Q: A tryptophan sits beside an arginine on a helix of the target, an antibiotic biosynthesis monooxygenase from Actinomycetes. The binder is a nanobody, and numbering runs sequentially along each chain.

The target sequence is: MTVIYRVDKFVVPEQARDQFWTNVRWTHSVLRSQPGFLDDVLLEKQSGPGRFNIVTIVRWSSTDDLTAAGTAVEKAHHAAAFQPAEFFRSAGIEADLGNYIAAQP

The starting nanobody is: QVKLEESGGGLVQAGGSLRLSCAASGSISSLVLMGWFRQAPGKEREFVADILLSNGSAYYADSVKGRFTIYRDNYKNTVYLQMNSLKPEDTAVYYCNAIDKKSRKEYWGQGTQVTVSS

Backbone model:
């Protein structure tokens, strides 16, 4: 079994922070209810020169569970007429999304 | 427009129990998540628990897990926080919070004081 790390990195402008976190709380509440959810970590940049100021990490027991959870979130967003890409564009939010596995250096 | 009204706070001895209630009114058909935060004097507001209204899936902060239980009524307009085995460090103002999927707005109650004496 290979644990999958979904890592989302964001540049969130100050004026968008409250709305961003509200959407994350909702989205992560759906993720937490899905099969294969292991845990999540929500991070704010404390210091450093990097451009991303918020990072969210979710661990999944399998790629299949990650994919099914993504479908559940898309369904919830669709039912609410919420389009994350449009929200990010209008709020000036940049996103870098990726799935990772633990490295064995 | 959503209004949240908390009740059930009070003074209780350590080891005791309280049940908080949060009643939502107004345009509540599109609420998706309701929960509780708390704030002790001089501290930042912290998450306690929330519940996904669609399926009742609950999530808890580590500090309250096993002692507190969040649940909802049959009409999904009221959530409860059953607080057992209370400790002095649970003393805080408890705020109800709700998220609306339609507006994606976050709503807050006025707070209810919980004081746990040693």

How do they meet?

A: Every structure and outcome here is computed, not measured. The target's Trp26 touches binder Val32 and Lys101, while its Arg25 lies among binder Leu33, Phe37, Asp50, Asn97, Ile99 and Glu106. Each step modifies the baseline, the best design so far, and replacements are always in the binder.

Q: What is the verdict on Arg104 to Pro, in CDR3?

A: Beneficial in the prediction, so it becomes the baseline. Arginine rests against target Phe82, whereas proline meets Thr22 and Asn23. Binder Glu106 loses its hydrogen bond to Thr22, but the backbone of binder Ser103 gains one to target Gln19. Proline may stiffen the loop in a useful shape.

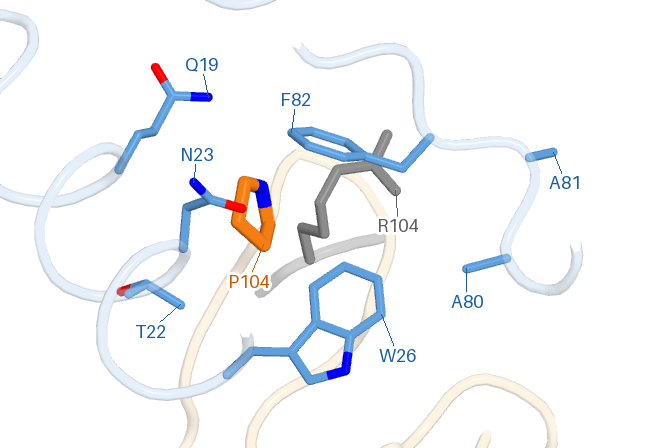
Arg104 to Pro near target Gln19, Thr22, Asn23 and Phe82, with the old side chain gray, the new one orange and the target blue. Throughout, dashed lines are the polar contacts of just the one model drawn; only those that persist from model to model count as bonds in the text.

Q: Does binding get worse or better with Leu33 to Lys in CDR1 and Ser57 to Asp in CDR2?

A: Far worse, the prediction says, with no reliable pose. Leu33 lies against target Arg25 and Ser29, and Ser57 against Ser33. A lysine beside Arg25 could be repelled, though the aspartate may share the blame.

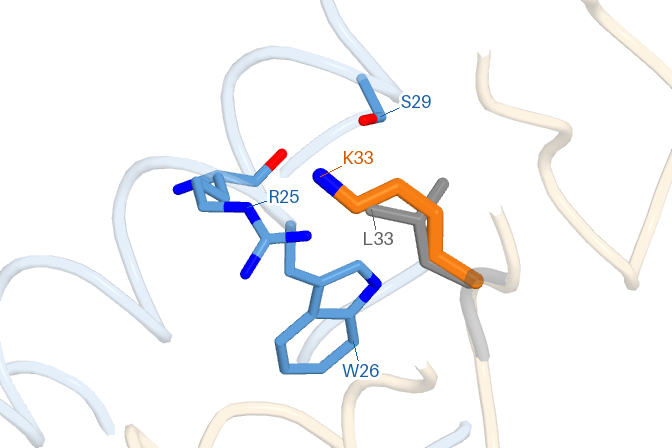
Leu33 to Lys, overlaid on the earlier pose, with target Arg25, Trp26 and Ser29.

Q: Relative to the baseline, is a variant with Val32 to Ile in CDR1, Ala58 to Thr in CDR2 and Asp100 to Glu in CDR3 tighter or looser?

A: Predicted looser. Isoleucine touches target Trp26 as valine does, and positions 58 and 100 make no lasting contact. Binder Pro104 gains Trp26 and Phe82, while Lys101 leaves Trp26. The larger residue at 32 may disturb the fit around that ring.

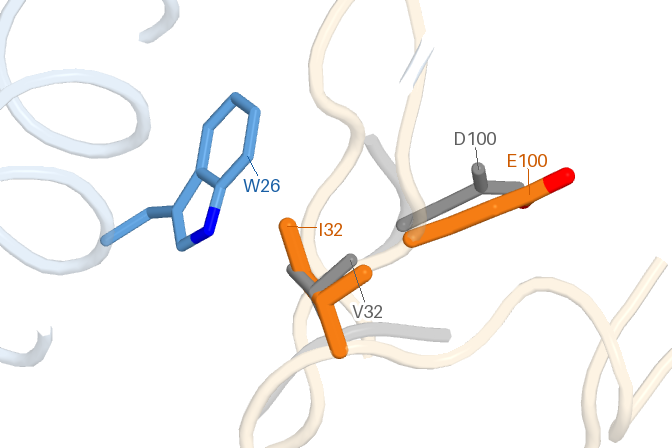
Val32 to Ile and Asp100 to Glu, with target Trp26.

Q: And the verdict on Lys101 to Met with Ser103 to Phe, both in CDR3?

A: Computed as beneficial, and both carry forward. Lysine touches target Trp26 and Ala80, while methionine spans Asn23, Trp26 and Phe82, plausibly because an uncharged, flexible chain suits those aromatic rings. Position 103 keeps its backbone bond to Gln19. Binder Leu33 also reaches Trp26, and Pro104 reaches Phe82.

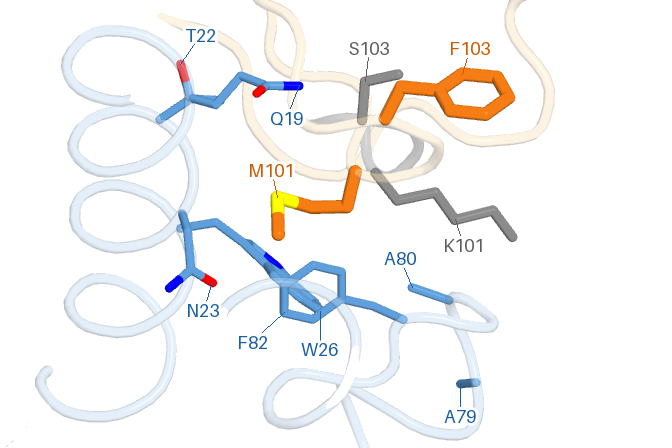
Lys101 to Met and Ser103 to Phe, with target Gln19, Asn23, Trp26 and Phe82.

Q: Do Leu52 to Tyr and Tyr59 to Gln, in CDR2, make binding worse or better?

A: Much worse, by prediction, and no convincing complex emerges. Leu52 sits against target Ser29 and Val30, and Tyr59 against Arg32. Tyrosine may be too bulky at 52, or glutamine may lack the flat face that suits an arginine.

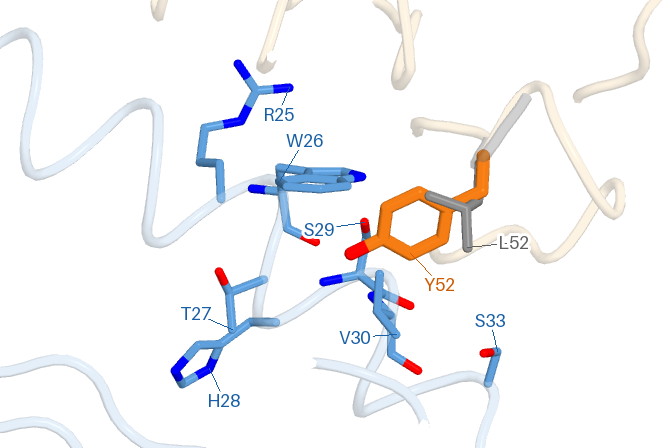
Leu52 to Tyr, overlaid on the earlier pose, with target Trp26, Ser29, Val30 and Ser33.

Q: Is Glu106 to Asp, in CDR3, tighter or looser than the baseline?

A: Neither: predicted affinity is about level, and glutamate stays. The shorter acid keeps the salt bridge to target Arg25 and adds a hydrogen bond to Thr22. However, binder Leu33, Phe37 and Asp50 lose their hold on Arg25, so gains and losses may cancel.

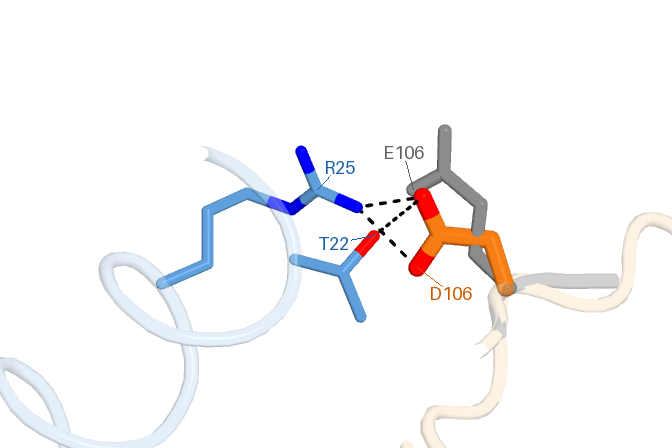
Glu106 to Asp, with target Thr22 and Arg25.

Q: What is the verdict on Asn97 to Tyr with Glu106 to Gln, in CDR3?

A: Detrimental, as modelled. Tyrosine leans on target Arg25 where asparagine makes a hydrogen bond, and glutamine reduces a salt bridge to a hydrogen bond. Binder Asp50 also gives up its bridge, bonding to target Ser29 instead. Leaving the arginine without a charged partner is a likely cost.

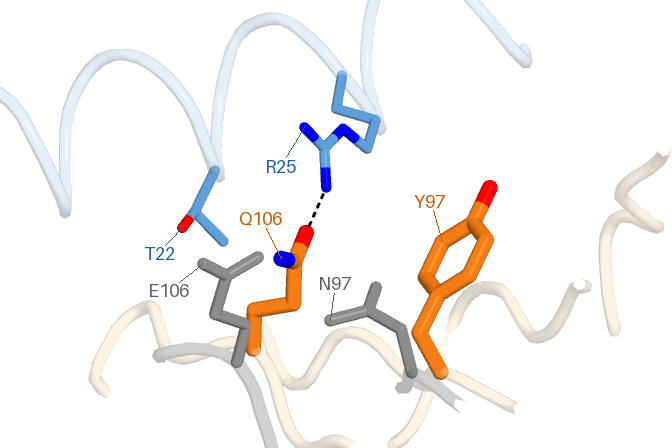
Asn97 to Tyr and Glu106 to Gln, with target Thr22 and Arg25.

Q: Is binding worse or better with Val32 and Leu33 both changed to Ala?

A: It is expected to be far worse, with no dependable pose. Both original residues cover target Trp26, and Leu33 also meets Arg25 and Ser29. Methyl groups are probably too small to replace that greasy surface.

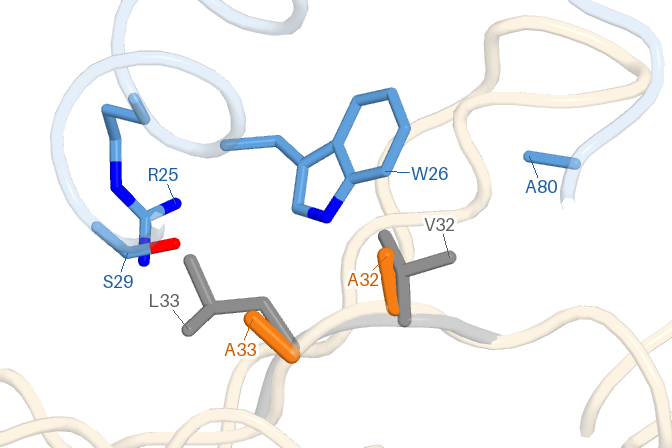
Val32 to Ala and Leu33 to Ala, overlaid on the earlier pose, with target Arg25, Trp26 and Ser29.

Q: Does Ala58 to Thr alone give a tighter or looser binder?

A: Predicted binding is essentially unchanged, so the baseline stands. Neither side chain keeps contact with the target.

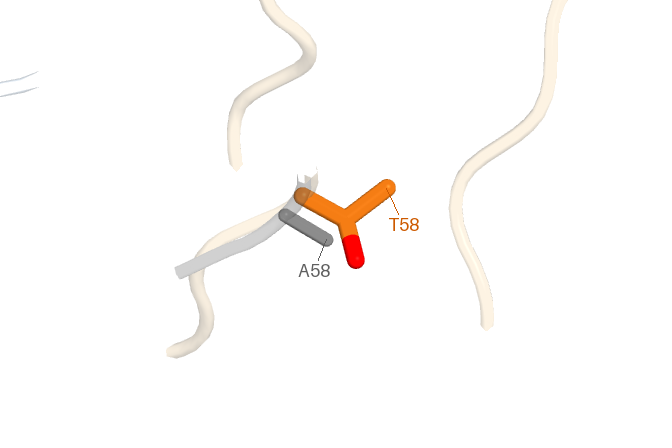
Ala58 to Thr, with no target residue near enough to draw.

Q: What is the verdict on returning Met101 to Lys?

A: Detrimental in the prediction. Lysine retains target Trp26 and touches Ala80, but lets go of Asn23 and Phe82. Binder Leu33 also loses Trp26, and Asp50 its bridge to Arg25. Since Phe103 is unchanged, this isolates the value of methionine, whose nonpolar tip presumably suits the patch better than a charge.

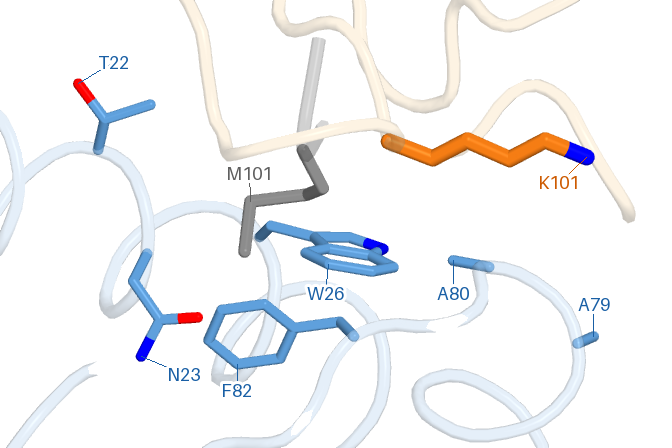
Met101 to Lys, with target Asn23, Trp26, Ala80 and Phe82.

Q: Does binding get worse or better with Ile99 to Ser and Phe103 to Trp, in CDR3?

A: Far worse, computationally, and the pose becomes uncertain. Ile99 rests on target Thr22 and Arg25, while Phe103 bonds to Gln19 through its backbone. Serine may leave a gap, or tryptophan may crowd the loop.

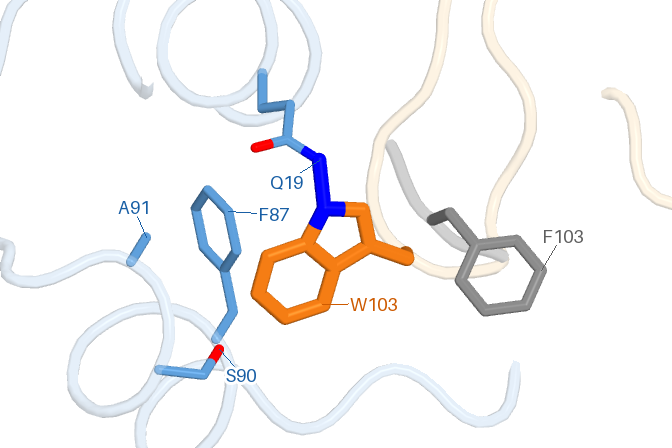
Phe103 to Trp, with target Gln19, Phe87, Ser90 and Ala91.

Q: Against the baseline, is Asn97 to Tyr with Met101 to Phe tighter or looser?

A: Predicted to be much looser, with no trustworthy pose. A rigid ring may not fit where methionine bends among target Asn23, Trp26 and Phe82. But Tyr97, which replaces a hydrogen-bond partner of Arg25, also appears in an earlier setback, so the cause is unresolved.

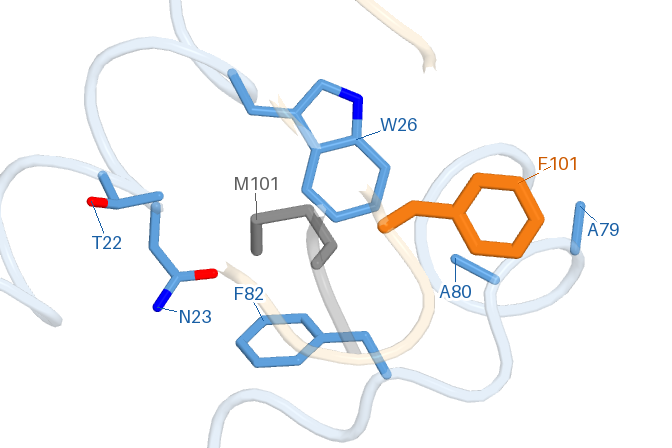
Met101 to Phe, with target Asn23, Trp26 and Phe82.

Q: What is the verdict on Ala58 to Thr, Asp100 to Glu and Phe103 to Ser together?

A: Beneficial, as computed, and all three join the baseline. Positions 58 and 100 still have no steady partner, and serine keeps the backbone bond to target Gln19. Binder Asn55 gains a hydrogen bond to target Ser33, but the contacts do not reveal which replacement helps. The result does make Ile32 the likeliest culprit in the earlier trio containing Thr58 and Glu100.

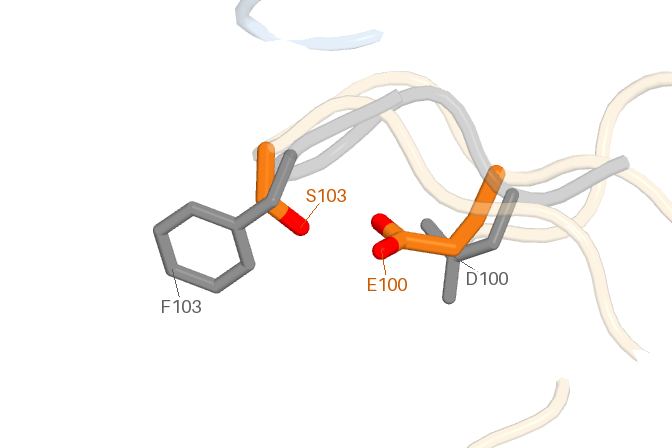
Phe103 to Ser and Asp100 to Glu, with no target residue near enough to draw.

Q: Is binding worse or better with Ser57 to Glu and Met101 to Arg?

A: Far worse, according to the prediction. Glutamate settles against target Ser33, which serine only grazes, but arginine keeps just Trp26 of methionine's partners. Binder Leu33 loses Trp26, and Asp50 its bridge to Arg25. This echoes lysine at 101 and suggests a positive charge is unwelcome there, although Glu57 may contribute.

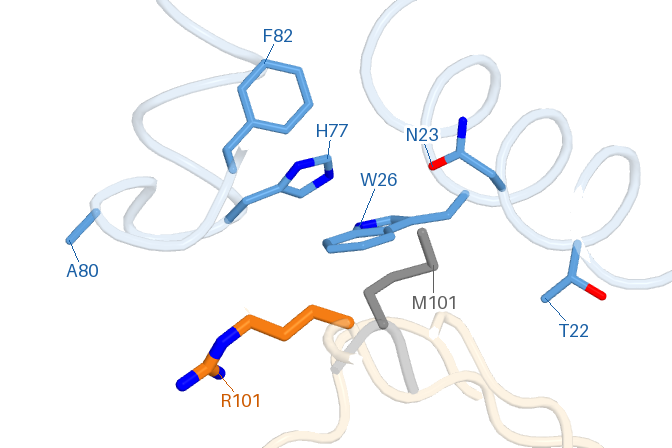
Met101 to Arg, with target Asn23, Trp26, Ala80 and Phe82.

Q: Do Leu52 to Ile and Ser57 to Tyr make a tighter or looser binder?

A: Tighter in the model, and this is the new baseline. Isoleucine keeps target Ser29 and trades Val30 for Trp26. Tyrosine lies against Arg32 and Ser33 and hydrogen-bonds to the backbone of Arg32, reach that serine lacks. Binder Met101 adds Ala80, while Leu33 leaves Arg25 and Asn55 loses its bond. Either replacement could account for the gain.

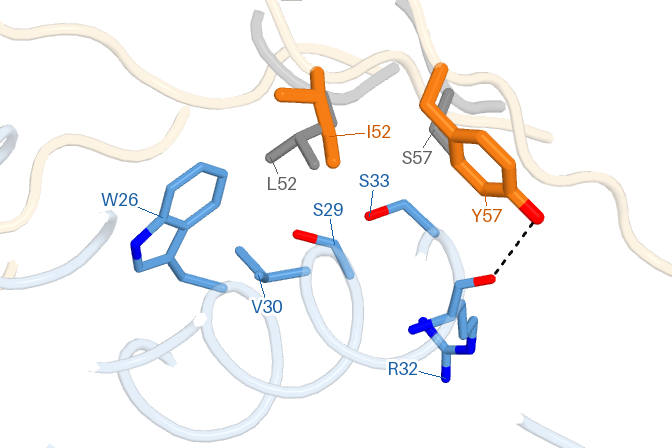
Leu52 to Ile and Ser57 to Tyr, with target Trp26, Ser29, Val30, Arg32 and Ser33.

Q: And the verdict on Ile99 to Val?

A: Neutral by prediction, so isoleucine stays. Valine keeps target Arg25 but loses Thr22. Binder Glu106 bonds to Thr22 and Leu33 returns to Arg25, perhaps compensating for the missing carbon.

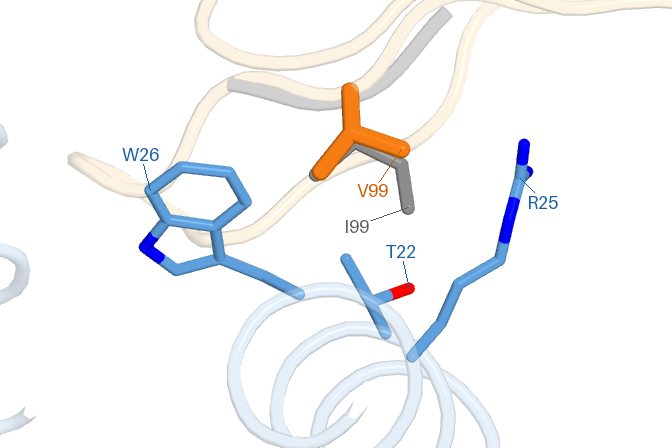
Ile99 to Val, with target Thr22, Arg25 and Trp26.

Q: Does binding get worse or better with Ile52 to Lys and, in CDR3, Lys102 to Arg?

A: Much worse, as predicted. Lys52 still touches target Trp26 and forms hydrogen bonds to Ser33 and the backbone of Ser29, but these may not repay the cost of burying a charge. Arg102 merely brushes target Ala80 and Ala81, whereas lysine rests on Ala81.

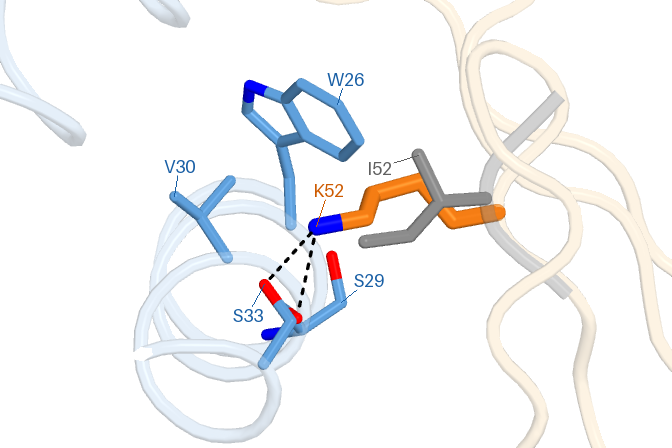
Ile52 to Lys, with target Trp26, Ser29, Val30 and Ser33.

Q: Is a variant with Val32 to Phe, Leu33 to Glu and Glu106 to Asn tighter or looser than the baseline?

A: Far looser in the prediction, with no settled pose. Bulk at 32 and charge at 33 could each spoil the packing on target Trp26. Glu106 has only slight contact with Thr22 and Arg25 in this baseline, though losing its charge may still matter.

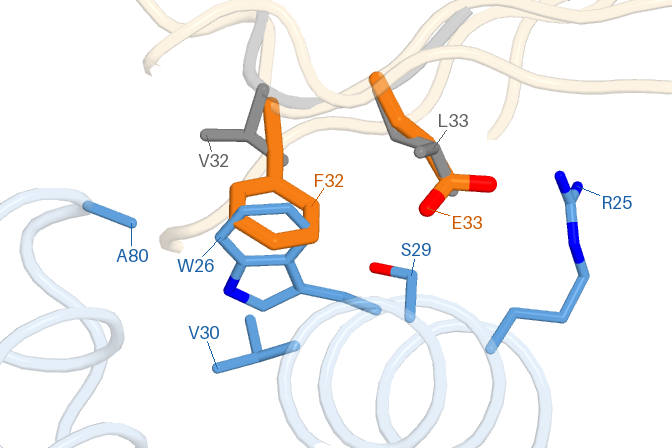
Val32 to Phe and Leu33 to Glu, overlaid on the earlier pose, with target Arg25, Trp26 and Ser29.

Q: Which design is best overall?

A: The one carrying Ile52, Tyr57, Thr58, Glu100, Met101 and Pro104. It is predicted to bind far better than the start, with a confidently modelled interface.

Its sequence is: QVKLEESGGGLVQAGGSLRLSCAASGSISSLVLMGWFRQAPGKEREFVADIILSNGYTYYADSVKGRFTIYRDNYKNTVYLQMNSLKPEDTAVYYCNAIEMKSPKEYWGQGTQVTVSS

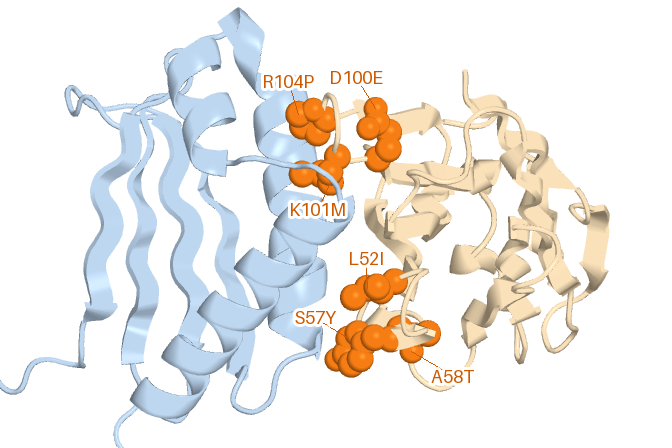
The final complex, with the target pale blue, the binder pale orange and the side chains that differ from the start as orange spheres.

Q: What does this target want from a binder?

A: The predictions favor moderately sized nonpolar side chains around target Trp26: Val32, Leu33, Ile52 and Met101. The methionine, which also reaches Asn23, Ala80 and Phe82, is preferred to lysine in a direct comparison.

For target Arg25, they favor acidic and polar partners in binder Asp50 and Asn97, with Glu or Asp nearby at 106, backed by Phe37 and Ile or Val at 99. Target Arg32 is served by tyrosines at 57 and 59. Binder Pro104 lies against Gln19, Thr22, Phe82 and Phe87, beside a backbone bond from position 103 to Gln19 that needs no large side chain.

The predictions argue against charges at binder positions 33, 52 and 101, shrinking the CDR1 pair to alanine, aromatic bulk at 32, 52, 97 or 101, and stripping Arg25 of its acidic partners. Most of these warnings come from combined replacements, so individual blame remains an inference.